# Binder substitutions against a bacterial VRR-NUC domain-containing protein

The target was a bacterial VRR-NUC domain-containing protein.

Target sequence: MSEKELEKKFVKAVREAGGRAYKFVSPGTSGVPDRLVVLPDNNIGFVELKAPGKKSRPEQCYQQRVLEGLGCYVCVLDNPDLIETVITEIRHYQADGNLALAEILEAGGLI

Starting minibinder: GLEDLLAETRGLVEEQIDEIDEYKLSRKQADKAFKKALNKALLKMLKYQEQGVEVDVINLLEYIYDVVRELAEAKKAQ

Here is the predicted structure of the unmutated complex.
Amino acid sequence: MSEKELEKKFVKAVREAGGRAYKFVSPGTSGVPDRLVVLPDNNIGFVELKAPGKKSRPEQCYQQRVLEGLGCYVCVLDNPDLIETVITEIRHYQADGNLALAEILEAGGLI
Amino acid sequence: GLEDLLAETRGLVEEQIDEIDEYKLSRKQADKAFKKALNKALLKMLKYQEQGVEVDVINLLEYIYDVVRELAEAKKAQ
């Protein structure tokens, strides 16, 4: 299965879940995931689609880590059997343990 | 434009930081409140991008954290 075929299945599944998988470009930053998924009630996640067995490049891994550290859901999806799992994860994602936020709020005495 | 997105984003962050402070939210509740602002800002970014506005998502996210720092420092000074 090609990356393009996996992407088509994913986009369709997101639409059937009531959401939209926006094709996404971040000008000036390389390695950001291809899709930003928006589900009902503004549940949002970044998804990088790969052909089965393919791995993220180092710059993609770096940006995925940066986005996660800023409190975002990020997933590399390379298996069509996991499409519904990813949609469910985005729907219920909580940014528990956001260290960047905690440090700022603690320094300000807010928590 | 981008300036409008940043202003709207600031308003979203202010709303949640004020809630955290006013109600003395727990760490877990504060994470949840911040997630609301973050996701709404990302949605607004997508809508602006559809209108042809160029937005770097990393810069937007960093701006959000700059706003959180600014507001937290202002509240500490009170």

All structures and outcomes described here were predicted by computation, and none was measured in an experiment.

## The target's strands and the rim of the site

Round 1 changed the binder from L to Y at position 46 and V to K at position 57. L46 had rested on target Y22 and L36, and V57 among target F24, V32 and F46. The pair gave a far lower predicted affinity than the parent, the best design so far. No reliable pose emerged, so crowding by tyrosine and burial of lysine's charge remained only plausible explanations.

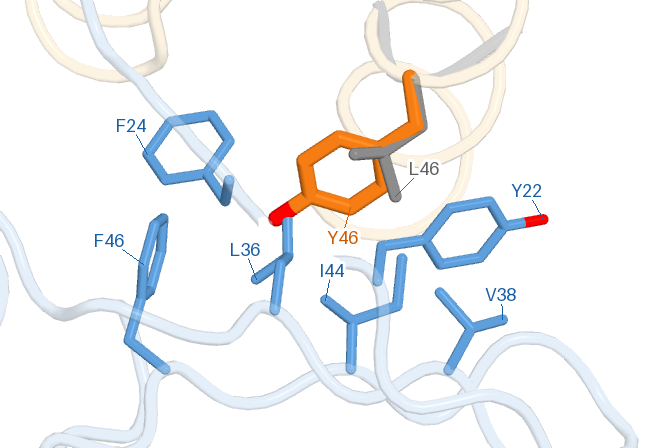
L to Y at position 46, laid onto the parent's pose, with the old side chain gray, the new one orange and target residues including Y22, F24 and L36 blue. Here and below, any dashes link polar atoms that lie close in one sampled model; a bond that most other predictions lack is treated as absent in the text.

Round 2 combined K to R at position 32, which had no steady partner, with L to G at position 46, over target Y22 and L36. This weakened modelled binding. R32 formed a salt bridge with target D96, but G46 only grazed target Y22. Lost packing and glycine's poor helix propensity probably outweighed the new bridge.

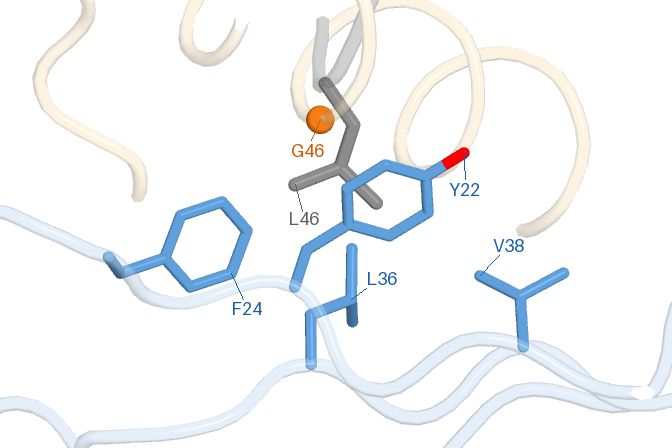
L to G at position 46, beside target Y22, F24, L36 and V38.

Round 3 made L to K at position 25, which had brushed target I111, and R to Y at position 27, which had lain against target A102 and I111. With both included, the binder was expected to underperform the parent. Y27 kept that packing and hydrogen-bonded to the target N98 backbone, while distant binder E50 lost its salt bridge to target R20. The local contacts did not explain the decline.

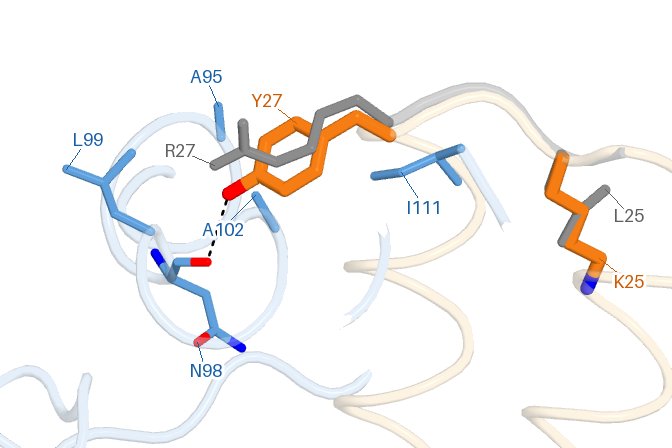
R to Y at position 27 and L to K at position 25, with the old binder laid onto the new pose, near target N98, A102 and I111.

Round 4 introduced F to Q at position 34, against target L101, and V to N at position 57, among target F24, V32 and F46. Computed affinity fell sharply, and the binder could not be placed with confidence. Both substitutions put amides at hydrophobic sites, where they probably lacked hydrogen-bond partners.

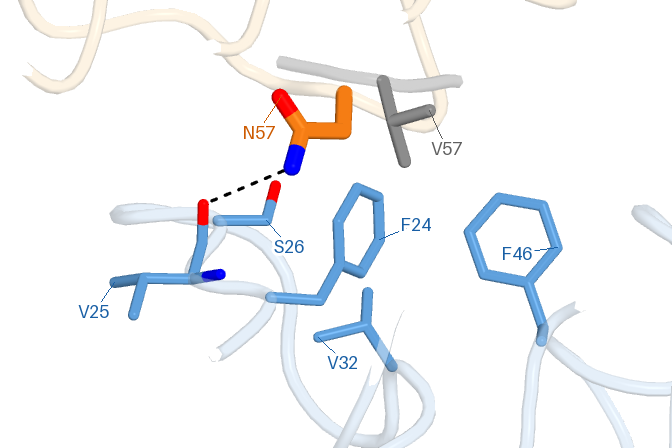
V to N at position 57, with target F24, S26, V32 and F46.

Round 5 paired F to S at position 34 with L to M at position 43, replacing residues that had touched target L101 and V38, respectively. This greatly weakened predicted binding. S34 still met L101 and M43 added target I44, but binder E50 lost its bridge to target R20. Serine presumably covered much less of the leucine than a ring had, though its effect was not isolated.

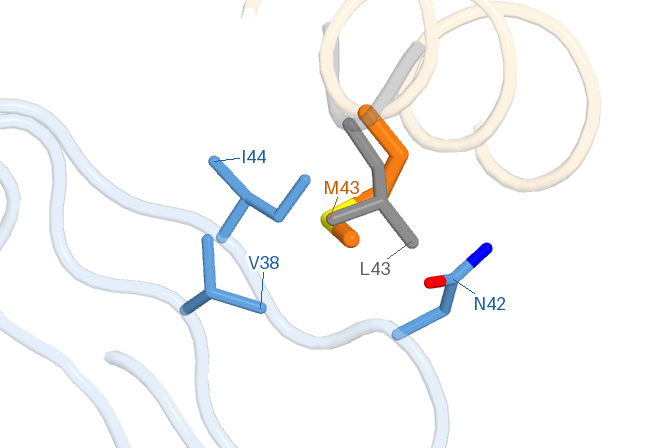
L to M at position 43, near target V38, N42 and I44.

## Along the binder's second and third helices

Round 6 made L to Q at position 38, which had skimmed target L70, G71 and C72, and E to V at position 50, the salt-bridge partner of target R20. This binder was predicted to outbind the parent, and both substitutions were carried forward. Q38 hydrogen-bonded to the target L70 backbone, V50 had no lasting contact, and binder K35 moved its hydrogen bond from the backbone of target Y93 to that of G71. Satisfying these backbone groups may have more than repaid the lost bridge.

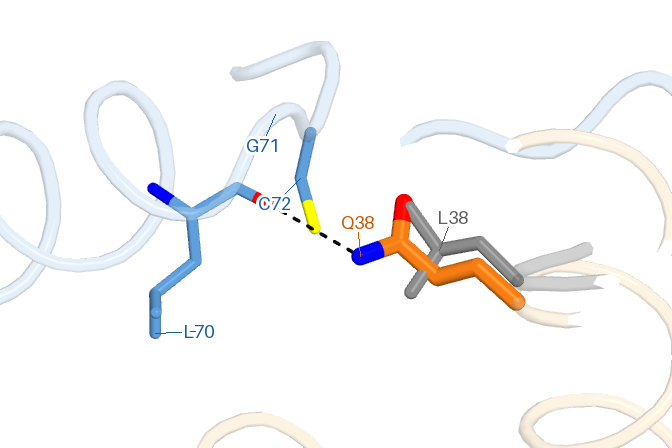
L to Q at position 38, beside target L70, G71 and C72.

Round 7 introduced L to P at position 25, at the edge of target I111, and K to I at position 75, against target L110. Predicted affinity was compromised. I75 still met L110 and P25 grazed it, while binder Y65 lost contact with target I104. Proline may have distorted its loop, but the contacts gave no clear cause.

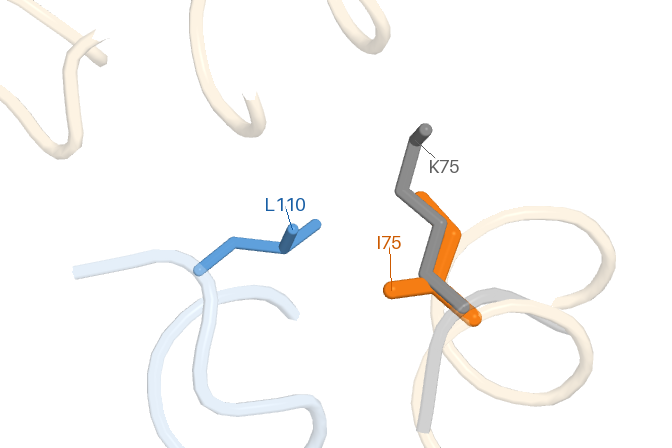
K to I at position 75, next to target L110.

Round 8 combined K to R at position 32, then just reaching target Q94, with L to F at position 43, on target V38. The pair strengthened modelled binding and became part of the parent. R32 hydrogen-bonded to Q94, F43 spanned target V38 and Y22, and binder K28 and D31 settled against target D96. Either substitution could have helped, through polar contact or broader hydrophobic cover.

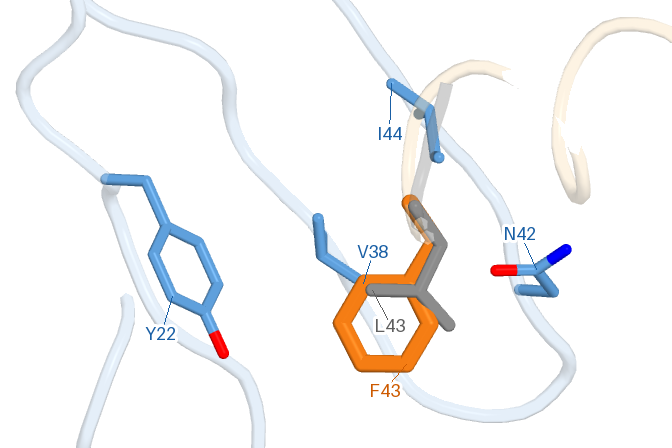
L to F at position 43, with target Y22, V38 and I44.

Round 9 made L to M at position 46, seated on target Y22, F24 and L36, and A to K at position 72, which had lightly touched target I104, G108 and L110. With both present, the binder was expected to fall far short of the parent. There was no dependable pose to inspect. Lysine may have lacked room, or flexible methionine may have fitted less well than leucine.

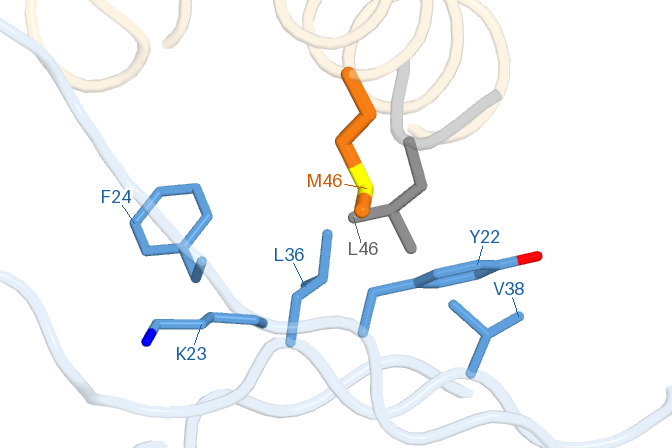
L to M at position 46, among target Y22, F24 and L36.

Round 10 tested Y to N at position 65 alone. The tyrosine had lain against target L70 and L101, hydrogen-bonding to the L70 backbone and to target N98. The substitution lowered computed affinity. N65 touched only target I104, suggesting that the ring's bulk and reach were needed to combine packing with those hydrogen bonds.

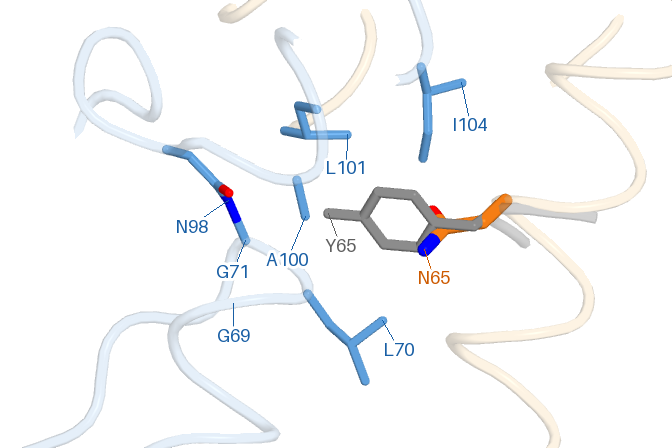
Y to N at position 65, with target L70, N98, L101 and I104.

Round 11 paired D to E at position 56, which had hydrogen-bonded to target S26 and T29, with R to P at position 69, which had leaned on target I104. This severely weakened predicted binding and left no trustworthy pose. Proline probably disrupted the third helix, although the longer glutamate could also have spoiled the loop's hydrogen bonds.

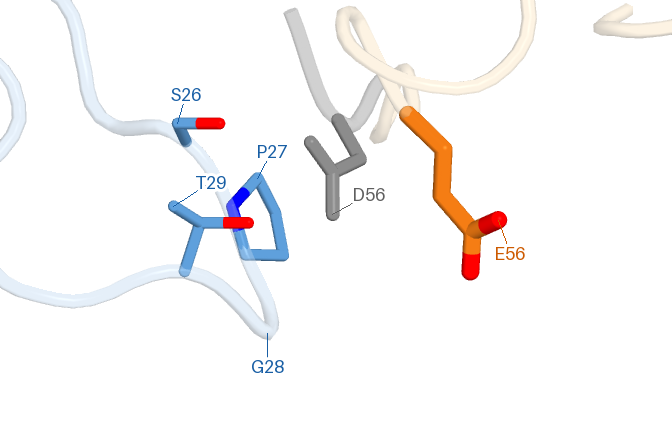
D to E at position 56, laid onto the parent's pose, beside target S26, P27, G28 and T29.

Round 12 made N to H at position 39 and K to R at position 76. N39 had bonded to the target N42 backbone and touched target I44, and K76 had done likewise with target A107 and G108. The variant was predicted to track the parent closely and was not kept. Both replacements preserved those contacts, apparently filling the same roles, and an added bond from H39 to the I44 backbone brought no evident gain.

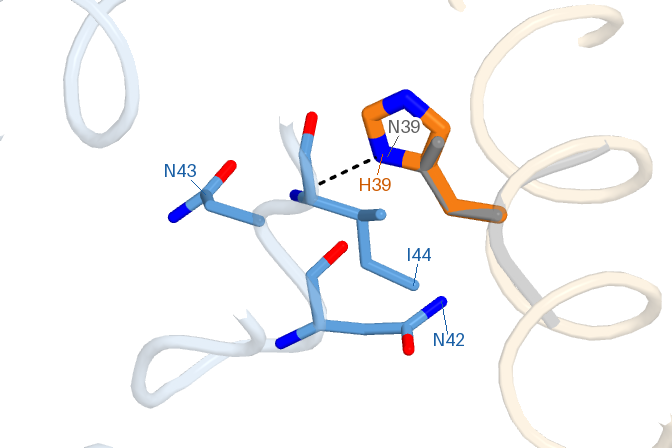
N to H at position 39, alongside target N42, N43 and I44.

## The target loop around Y93

Round 13 introduced K to L at position 35 and Q to F at position 38. These residues had bonded to the backbone at target G71 and L70, respectively, and K35 had also touched target Y93 and A95. Modelled affinity dropped steeply. L35 lay along target Y93 to A95 and F38 reached target L99 and L101, but this packing apparently could not replace the lost hydrogen bonds.

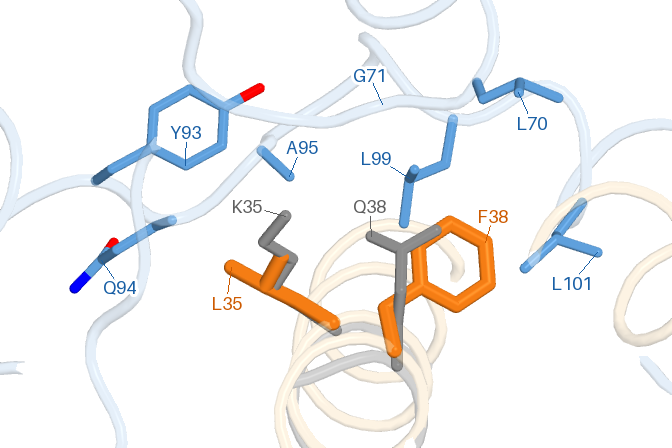
K to L at position 35 and Q to F at position 38, near target L70, G71, Y93, L99 and L101.

Round 14 combined D to F at position 31 with K to H at position 35. D31 had sat against like-charged target D96 and bonded to the target G97 backbone, while K35 had engaged target G71, Y93 and A95. Predicted binding stayed about the same, and the parent was retained. F31 met target D96, L101 and A102, and H35 lay along target Y93 to A95. New packing and relief of repulsion may have balanced the lost backbone bonds.

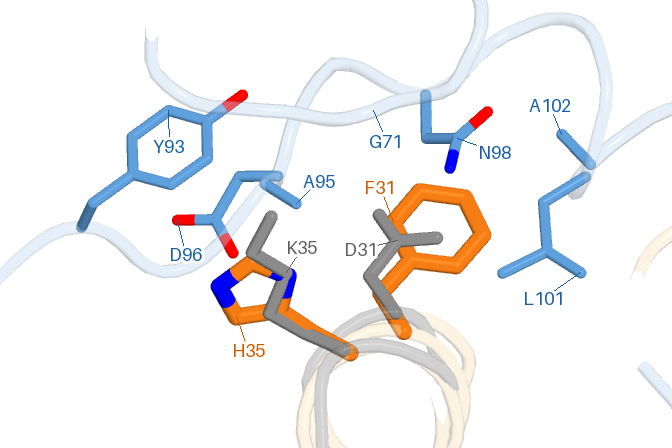
D to F at position 31 and K to H at position 35, with target Y93, A95, D96 and L101.

## The strand surface and its flanking loops

Round 15 made V to E at position 50, where valine had no steady target contact. With glutamate there, the binder was expected to outbind the parent, and the substitution was carried forward. E50 regained its salt bridge to target R20, the likely source of the gain. This suggested that round 6 had owed its improvement to Q38.

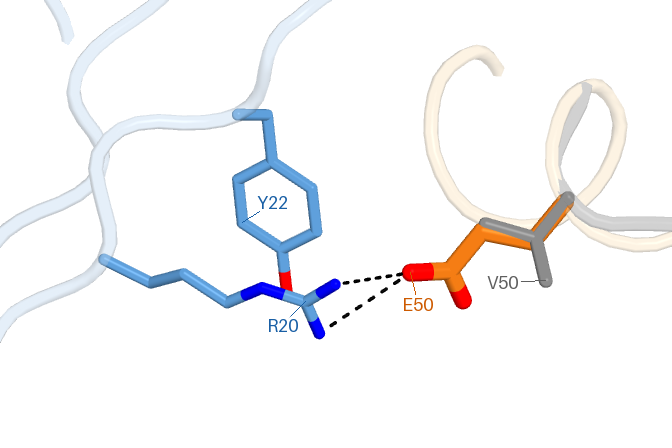
V to E at position 50, near target R20 and Y22.

Round 16 introduced K to W at position 35, then resting on target A95, and N to H at position 39, which had engaged target N42 and I44. Predicted affinity was badly compromised. H39 kept those contacts and W35 met target Y93, but binder R32 lost target Q94 and its salt bridge to target D96. Since H39 had been tolerated in round 12, tryptophan's bulk was the likelier cause.

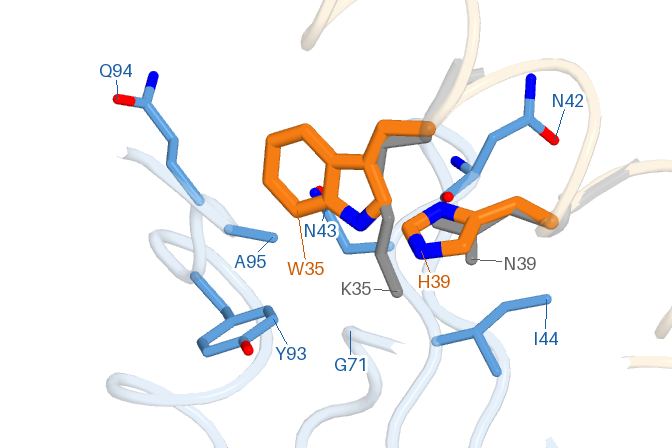
K to W at position 35 and N to H at position 39, with target N42, I44, Y93 and A95.

Round 17 paired I to L at position 17, which had grazed target L105 and L110, with V to S at position 57, enclosed by target F24, S26, V32 and F46. This greatly weakened computed binding. L17 made the same light contacts, whereas S57 retained only F24 and lost the backbone bond to S26. Serine was probably too small and polar for the pocket.

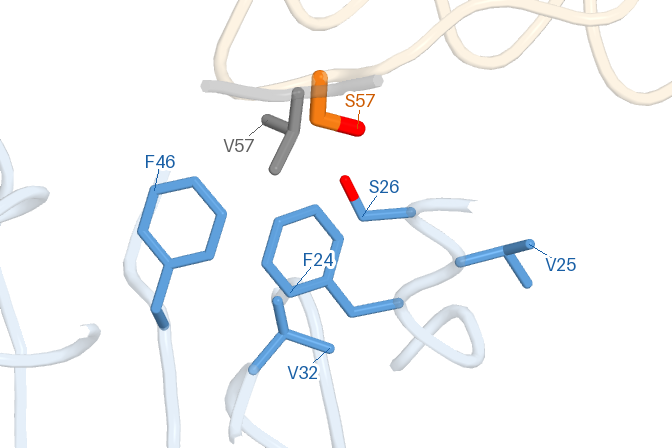
V to S at position 57, among target F24, S26, V32 and F46.

## The whole interface

The best design came from round 15 and was predicted to bind far better than the start. It carried K to R at position 32, L to Q at position 38 and L to F at position 43.

Final sequence: GLEDLLAETRGLVEEQIDEIDEYKLSRKQADRAFKKAQNKALFKMLKYQEQGVEVDVINLLEYIYDVVRELAEAKKAQ

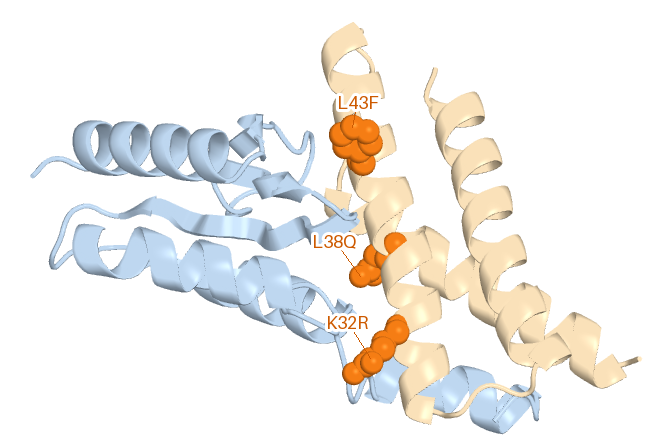
The final complex, with the target pale blue, the binder pale orange and side chains that differ from the start as orange spheres.

The predictions favored a hydrophobic core over the target's strands, with binder V57 among target F24, V32 and F46, binder L46 on target Y22 and L36, and binder L42 and F43 alongside. They also favored aromatic cover of target L101, by Y65 and probably F34. Around this core they preferred polar side chains with definite partners: glutamine at 38 for the target L70 backbone, glutamate at 50 for target R20 and, less certainly, arginine at 32 near target Q94 and D96.

They disfavored variants with polar or charged residues at 57 or 34, replacements for leucine at 46, a short amide at 65, tryptophan at 35, hydrophobic residues at both 35 and 38, or proline within the third helix. Most of these preferences came from paired substitutions, and only those at 50 and 65 were tested alone.